Scientist: The target is a carrier domain-containing protein from Microbacteriaceae.

Target sequence: MPWWPPSDGATDPTTGRRERPPTTGKEHMSPSEALERARALAAAVVPDDLTDVGGDEDLRDYGLDSVRVIGLLTAVRDAGGAIEYADVVGGTTLEILAAALASAHPAHQEGE

Starting minibinder sequence: PSIEDEIKRLFREFVDEIARQAGDDADEFKRKLRALKKWFRGHPRFNRIIDRALAEGKDVEDIIRIIDDLLRND

Colleague: All structures and effects discussed here come from computation, with no experimental measurement.

Scientist: What does Q21R do in the binder's first helix, where Q21 only grazes the target's A86 and V89?

Colleague: The predicted effect is positive, and this mutant becomes the incumbent. R21 hydrogen-bonds to the backbone of A86, probably helped by arginine's longer reach.

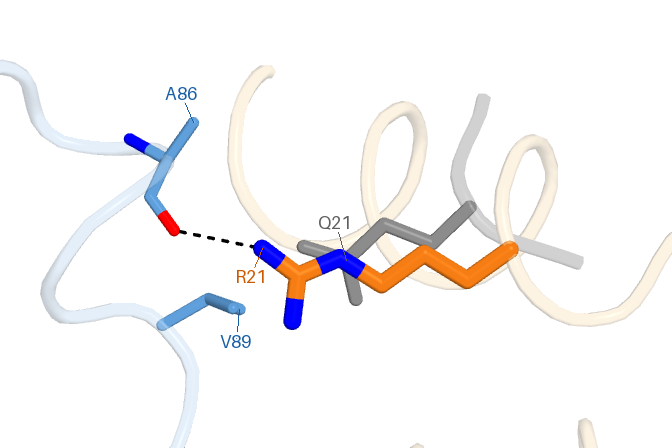
Q21R beside target A86 and V89, with the old side chain gray, the new one orange and target residues blue. These views use one predicted model apiece and draw its polar contacts as dashes; the text follows the consensus of the predictions, so the two can differ.

Scientist: In the same helix, L10 lies against the target's S66, I70 and Y85. How does L10I compare?

Colleague: It ranks far worse, with no reliable binding pose. Isoleucine is just as hydrophobic, but branching next to the backbone may give it the wrong shape for this spot.

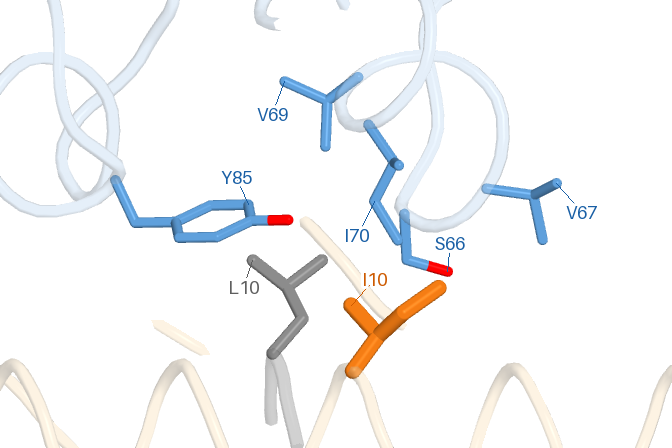
L10I with target S66, V67, V69, I70 and Y85.

Scientist: W39, in the binder's second helix, contacts target R60, L64, D65, V69 and G91, and hydrogen-bonds to the backbones of S66 and V89. What about W39V?

Colleague: Predicted affinity decreases sharply, and no convincing complex emerges. Valine is presumably too small to fill the space the ring occupied.

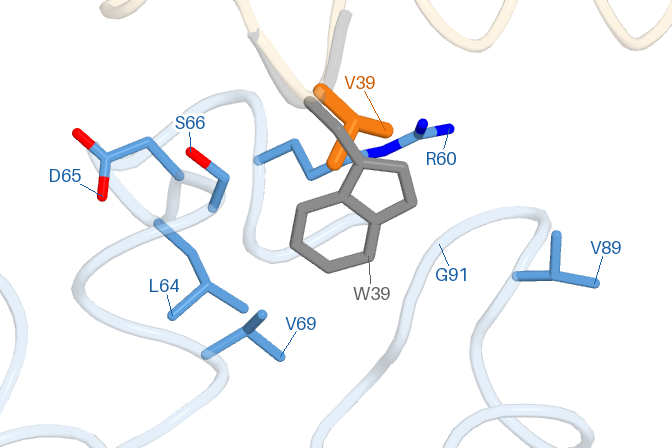
W39V laid onto the earlier design's pose, with target R60, L64, D65, S66, V69, V89 and G91.

Scientist: And W39N, putting an amide into that same pocket?

Colleague: It also ranks far worse, with its placement uncertain. Asparagine can donate a hydrogen bond, but likely cannot replace the broad nonpolar surface.

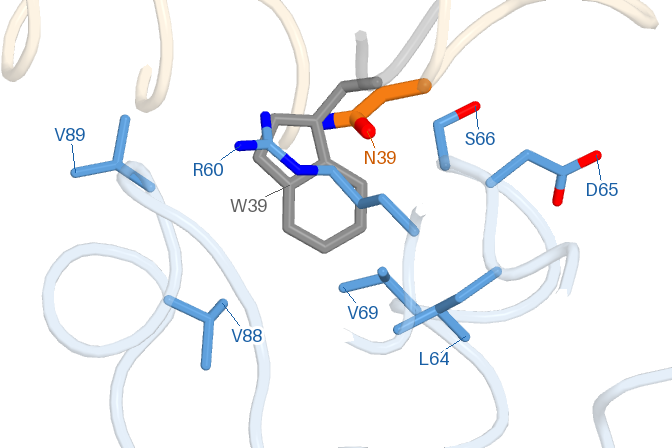
W39N with target R60, L64, D65, S66, V69, V88 and V89.

Scientist: E6, in the first helix, just brushes the target's I70. Does E6D matter?

Colleague: The predicted effect is about neutral, so the incumbent stays. D6 keeps both the charge and the faint contact.

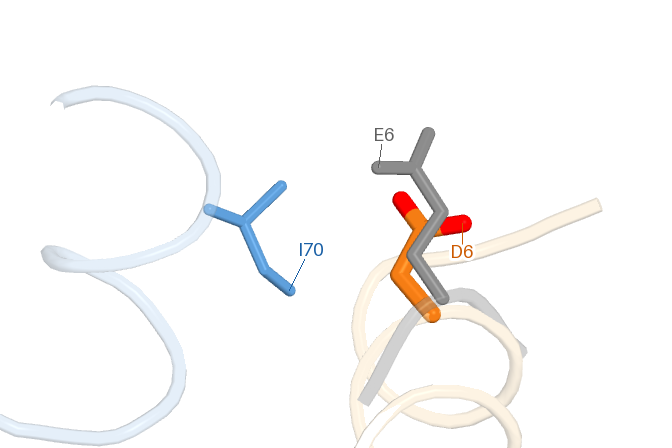
E6D near target I70.

Scientist: Take I7V/E17K/A35I/F40L. On the target, I7 touches V67, E17 meets A86 and V89, A35 skims R60, and F40 rests on S66.

Colleague: The combination is predicted to weaken binding greatly and gives no dependable pose. It trims two hydrophobic side chains, enlarges another and reverses a charge, so no single mutation can be blamed.

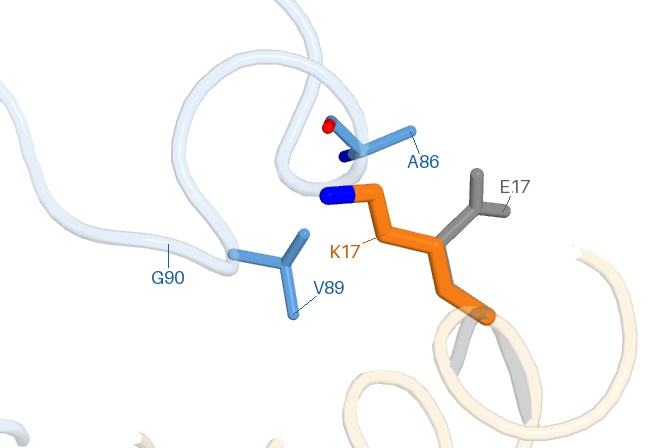
E17K laid onto the earlier design's pose, with target A86, V89 and G90.

Scientist: What happens with F14L? That first-helix ring sits on the target's Y85 and V89.

Colleague: The predicted effect is strongly negative, and the binder has no clear placement. Leucine's shorter, forked side chain may fit this patch poorly.

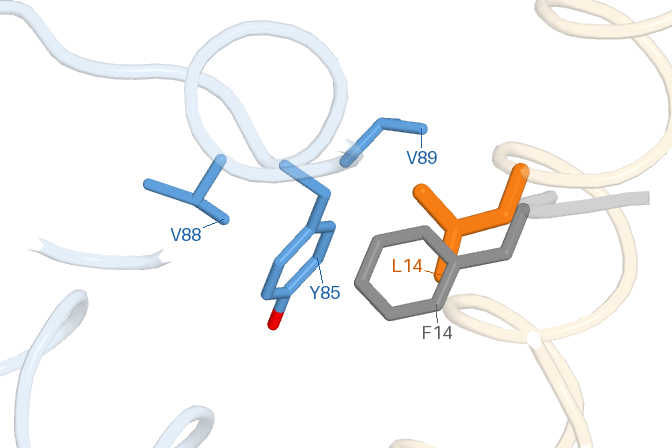
F14L with target Y85, V88 and V89.

Scientist: Consider E6F/E13V/W39Q/F40T. E6 and E13 lightly touch target I70 and Y85 respectively, W39 fills its pocket, and F40 contacts S66.

Colleague: This mutant ranks far worse, without a trustworthy pose. Losing W39 is a plausible cause, given its earlier replacements, but the four effects cannot be separated.

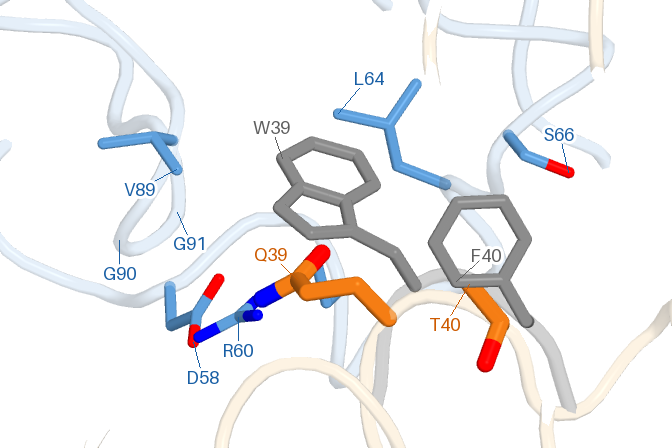
W39Q and F40T laid onto the earlier design's pose, with target D58, R60, L64, S66, V89, G90 and G91.

Scientist: How about I3W/E17I/F40Q/R41W? I3 lies on target V67, E17 on A86 and V89, and F40 on S66, while the loop residue R41 has no stable contact.

Colleague: Predicted affinity decreases steeply, and the docking is unresolved. Added bulk or lost packing could be responsible. Every mutant altering F40 has fared badly, but always with other mutations present.

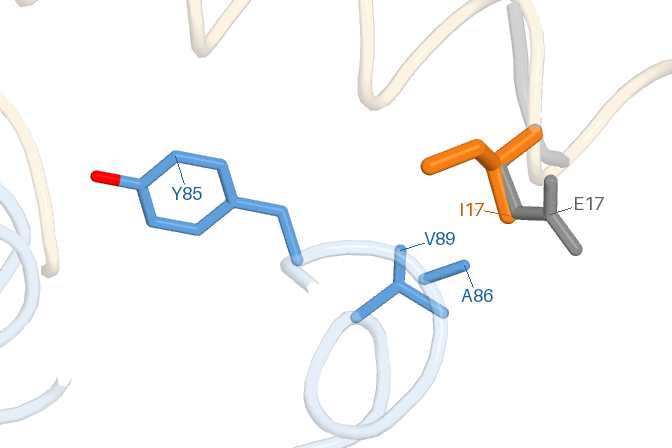
E17I laid onto the earlier design's pose, with target Y85, A86 and V89.

Scientist: Back in the tryptophan's pocket between target R60 and V69, what does W39M give?

Colleague: A large negative predicted effect, again with no settled pose. A long hydrophobic side chain seems insufficient without a flat ring or a polar group.

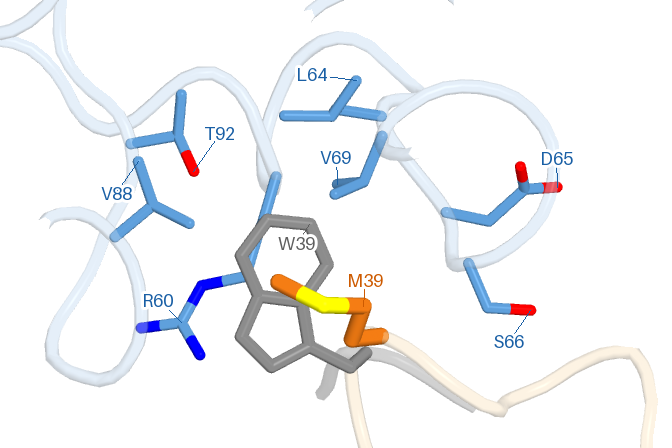
W39M with target R60, L64, D65, S66, V69, V88 and T92.

Scientist: And W39Y at that site?

Colleague: It is predicted to strengthen binding and joins Q21R in the incumbent. Y39 still contacts target R60, V69 and G91 and keeps the backbone bond to S66, while hydrogen-bonding to T92 and the V88 backbone. Tyrosine probably preserves the ring packing and adds a well-placed hydroxyl. Nearby, the binder's A35 and R41 gain hydrogen bonds to R60, and R41 forms a salt bridge with target D61.

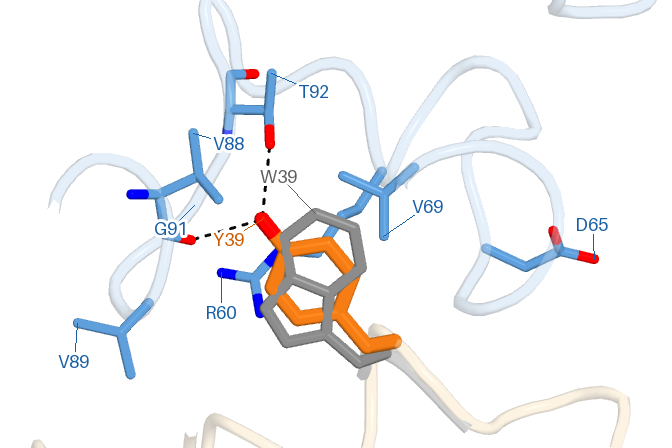
W39Y with target R60, D65, V69, V88, V89, G91 and T92.

Scientist: E17 rests against the target's A86 and V89. What if E17Q removes its charge?

Colleague: That ranks worse. Q17 packs against Y85 and A86 and hydrogen-bonds to their backbones. The binder's R21 trades its A86 hydrogen bond for salt bridges with target E84 and D87, and Y39 loses target G91. The rearrangement may be costly, though these contacts do not clearly explain the decline.

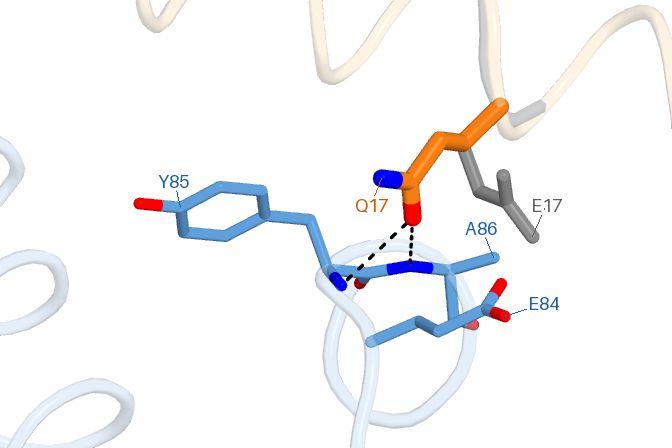
E17Q with target E84, Y85 and A86, the old binder laid onto the new pose.

Scientist: E13, in the first helix, makes only glancing contact with target Y85. How does E13R fare?

Colleague: Predicted affinity decreases greatly. R13 does lie against Y85, but the binder's Y39 loses target G91. A long, positive side chain may disturb the fit, although the contacts hardly account for so large a drop.

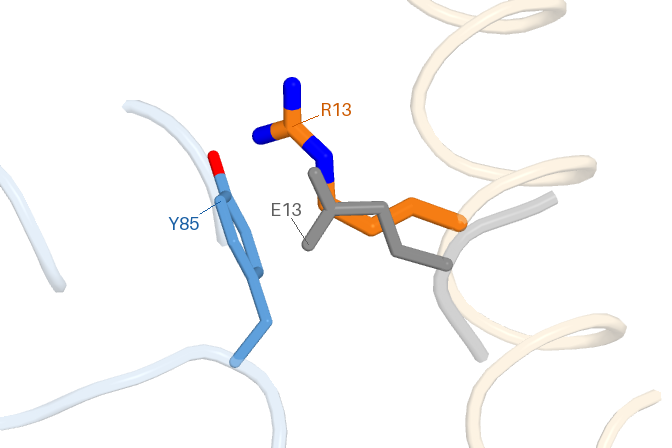
E13R beside target Y85.

Scientist: And E13V alone, facing the same tyrosine?

Colleague: The predicted effect is positive, so V13 enters the incumbent. It packs against Y85, and the binder's E6 now contacts target I70 and hydrogen-bonds to Y85, although R41 loses its salt bridge. A compact nonpolar group seems to suit the ring. The earlier four-mutation mutant concealed any such benefit.

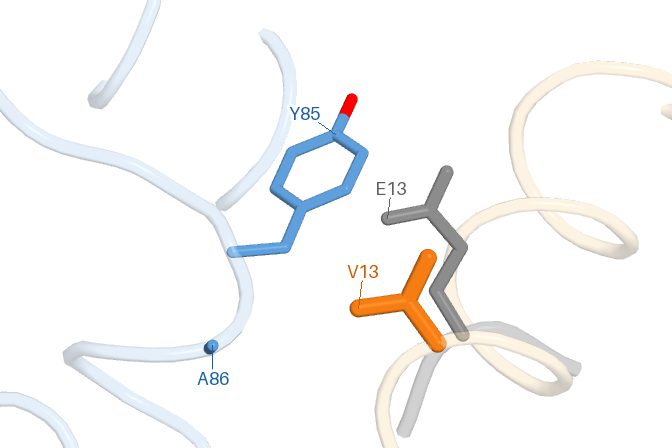
E13V with target Y85 and A86.

Scientist: What about I7Y, where the binder's isoleucine meets target V67?

Colleague: It is predicted to weaken binding substantially. Y7 still touches V67, but E6 loses target I70 and Y85, and Y39 loses G91. The bulky ring perhaps nudges the binder out of position.

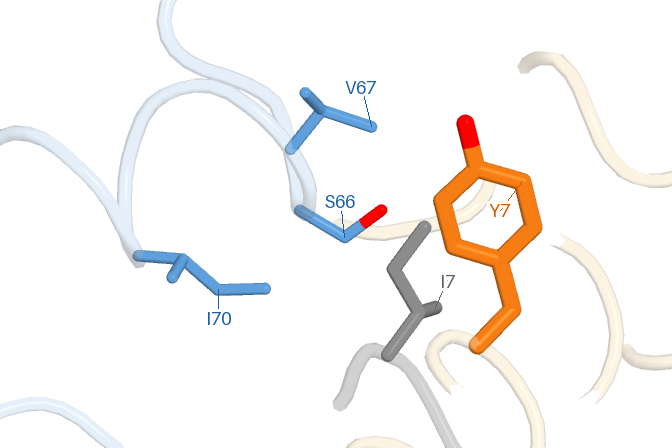
I7Y with target S66, V67 and I70.

Scientist: Now F14M/A35E/L36V/R72D. F14 covers target Y85, V88 and V89, A35's backbone bonds to R60, and L36 grazes R60 and V89. R72, in the fourth helix, has no lasting target contact.

Colleague: Predicted affinity increases, and all four carry forward. M14 contacts V88 and V89, perhaps flexing to fit where leucine could not. E35 keeps the backbone bond and adds a salt bridge to R60, despite the target's like-charged D58 nearby. V36 remains marginal and D72 makes no steady contact. The binder's L10 gains packing with target V69, and Y39 with V88. No one mutation can take the credit.

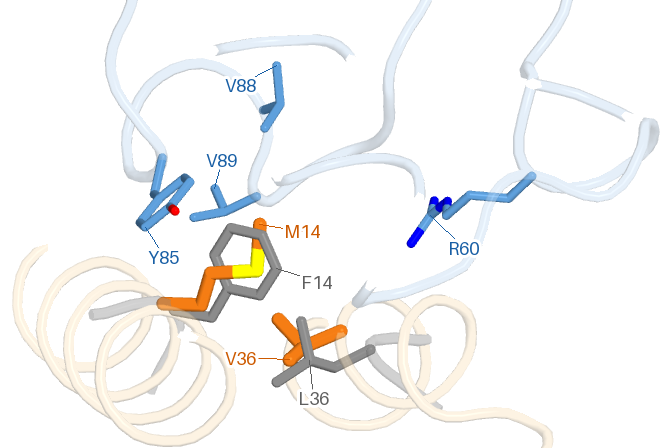
F14M and L36V with target R60, Y85, V88 and V89.

Scientist: G42, in the loop after the second helix, has no consistent contact with the target. Does G42N change anything?

Colleague: It ranks about the same and is not kept. N42 only brushes target D65, probably too lightly to matter.

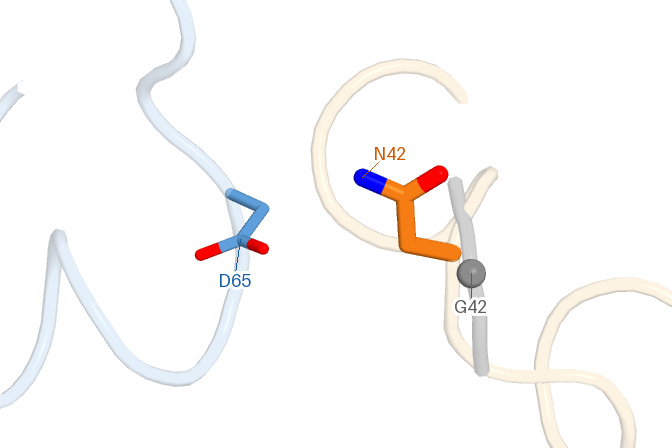
G42N near target D65.

Scientist: Y39 now packs against target R60, V69 and V88 and hydrogen-bonds to S66, V88 and T92. What does Y39D do?

Colleague: The predicted effect is strongly negative. D39 forms a salt bridge with R60 and still bonds to S66, but gives up the ring's packing and the bonds to V88 and T92. The binder's L10 also loses target I70, and M14 loses V88. The charge pair and a few new contacts elsewhere apparently cannot compensate for an emptied pocket.

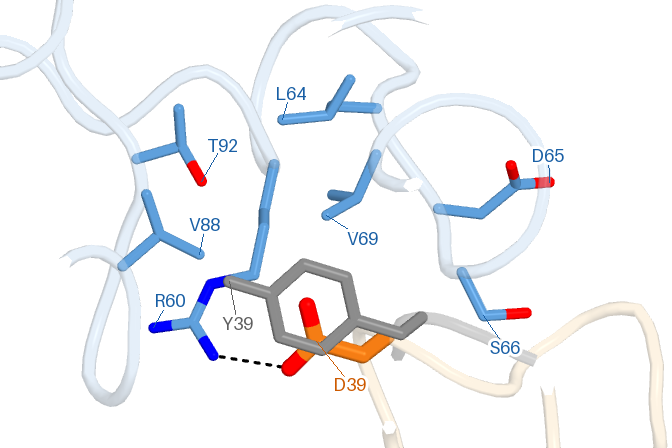
Y39D with target R60, L64, D65, S66, V69, V88 and T92.

Scientist: V13 sits against the target's Y85 and A86. And V13G?

Colleague: It ranks worse, so valine stays. G13 has no stable target contact, and E6 loses I70 and Y85, though R41 regains its salt bridge to target D61. Glycine removes the packing and may also loosen the helix.

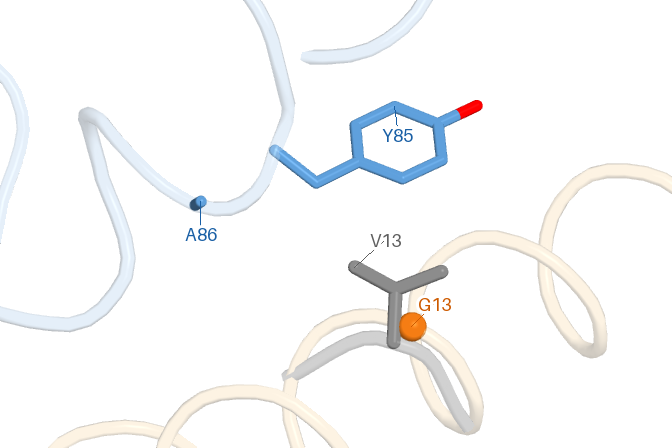
V13G with target Y85 and A86.

Scientist: Which design is best overall?

Colleague: The incumbent, E13V/F14M/Q21R/A35E/L36V/W39Y/R72D. It ranks far better than the start, and its interface is predicted with confidence.

Final sequence: PSIEDEIKRLFRVMVDEIARRAGDDADEFKRKLREVKKYFRGHPRFNRIIDRALAEGKDVEDIIRIIDDLLDND

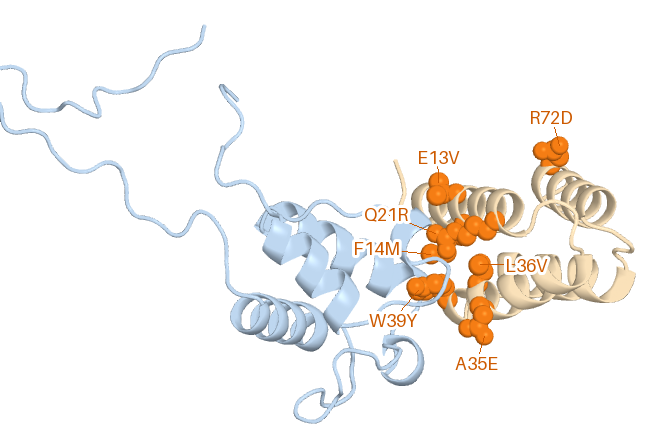
The whole final complex, with the target pale blue, the binder pale orange and side chains that differ from the start as orange spheres.

Scientist: So what does this target want from a binder?

Colleague: The predictions favor an aromatic ring with a hydrogen-bonding group at binder position 39, preferably tyrosine, packed among target R60, V69 and V88 and reaching T92.

Along the first helix, they favor closely fitted nonpolar side chains: isoleucine at 7 against target V67 and I70, leucine at 10 against V69, I70 and Y85, valine at 13 on Y85, and phenylalanine or methionine at 14 on V88 and V89. Methionine's support comes only from a combined mutant.

Around that core, they favor glutamate at 17 and arginine at 21, beside target A86. The binder's E35 pairs with target R60 and F40 rests on S66, though neither is tested alone.

The predictions disfavor nonaromatic residues at 39, tyrosine at 7, isoleucine at 10, arginine or glycine at 13, leucine at 14 and glutamine at 17. Even conservative swaps can be costly here, and an extra salt bridge does not appear to make up for lost packing.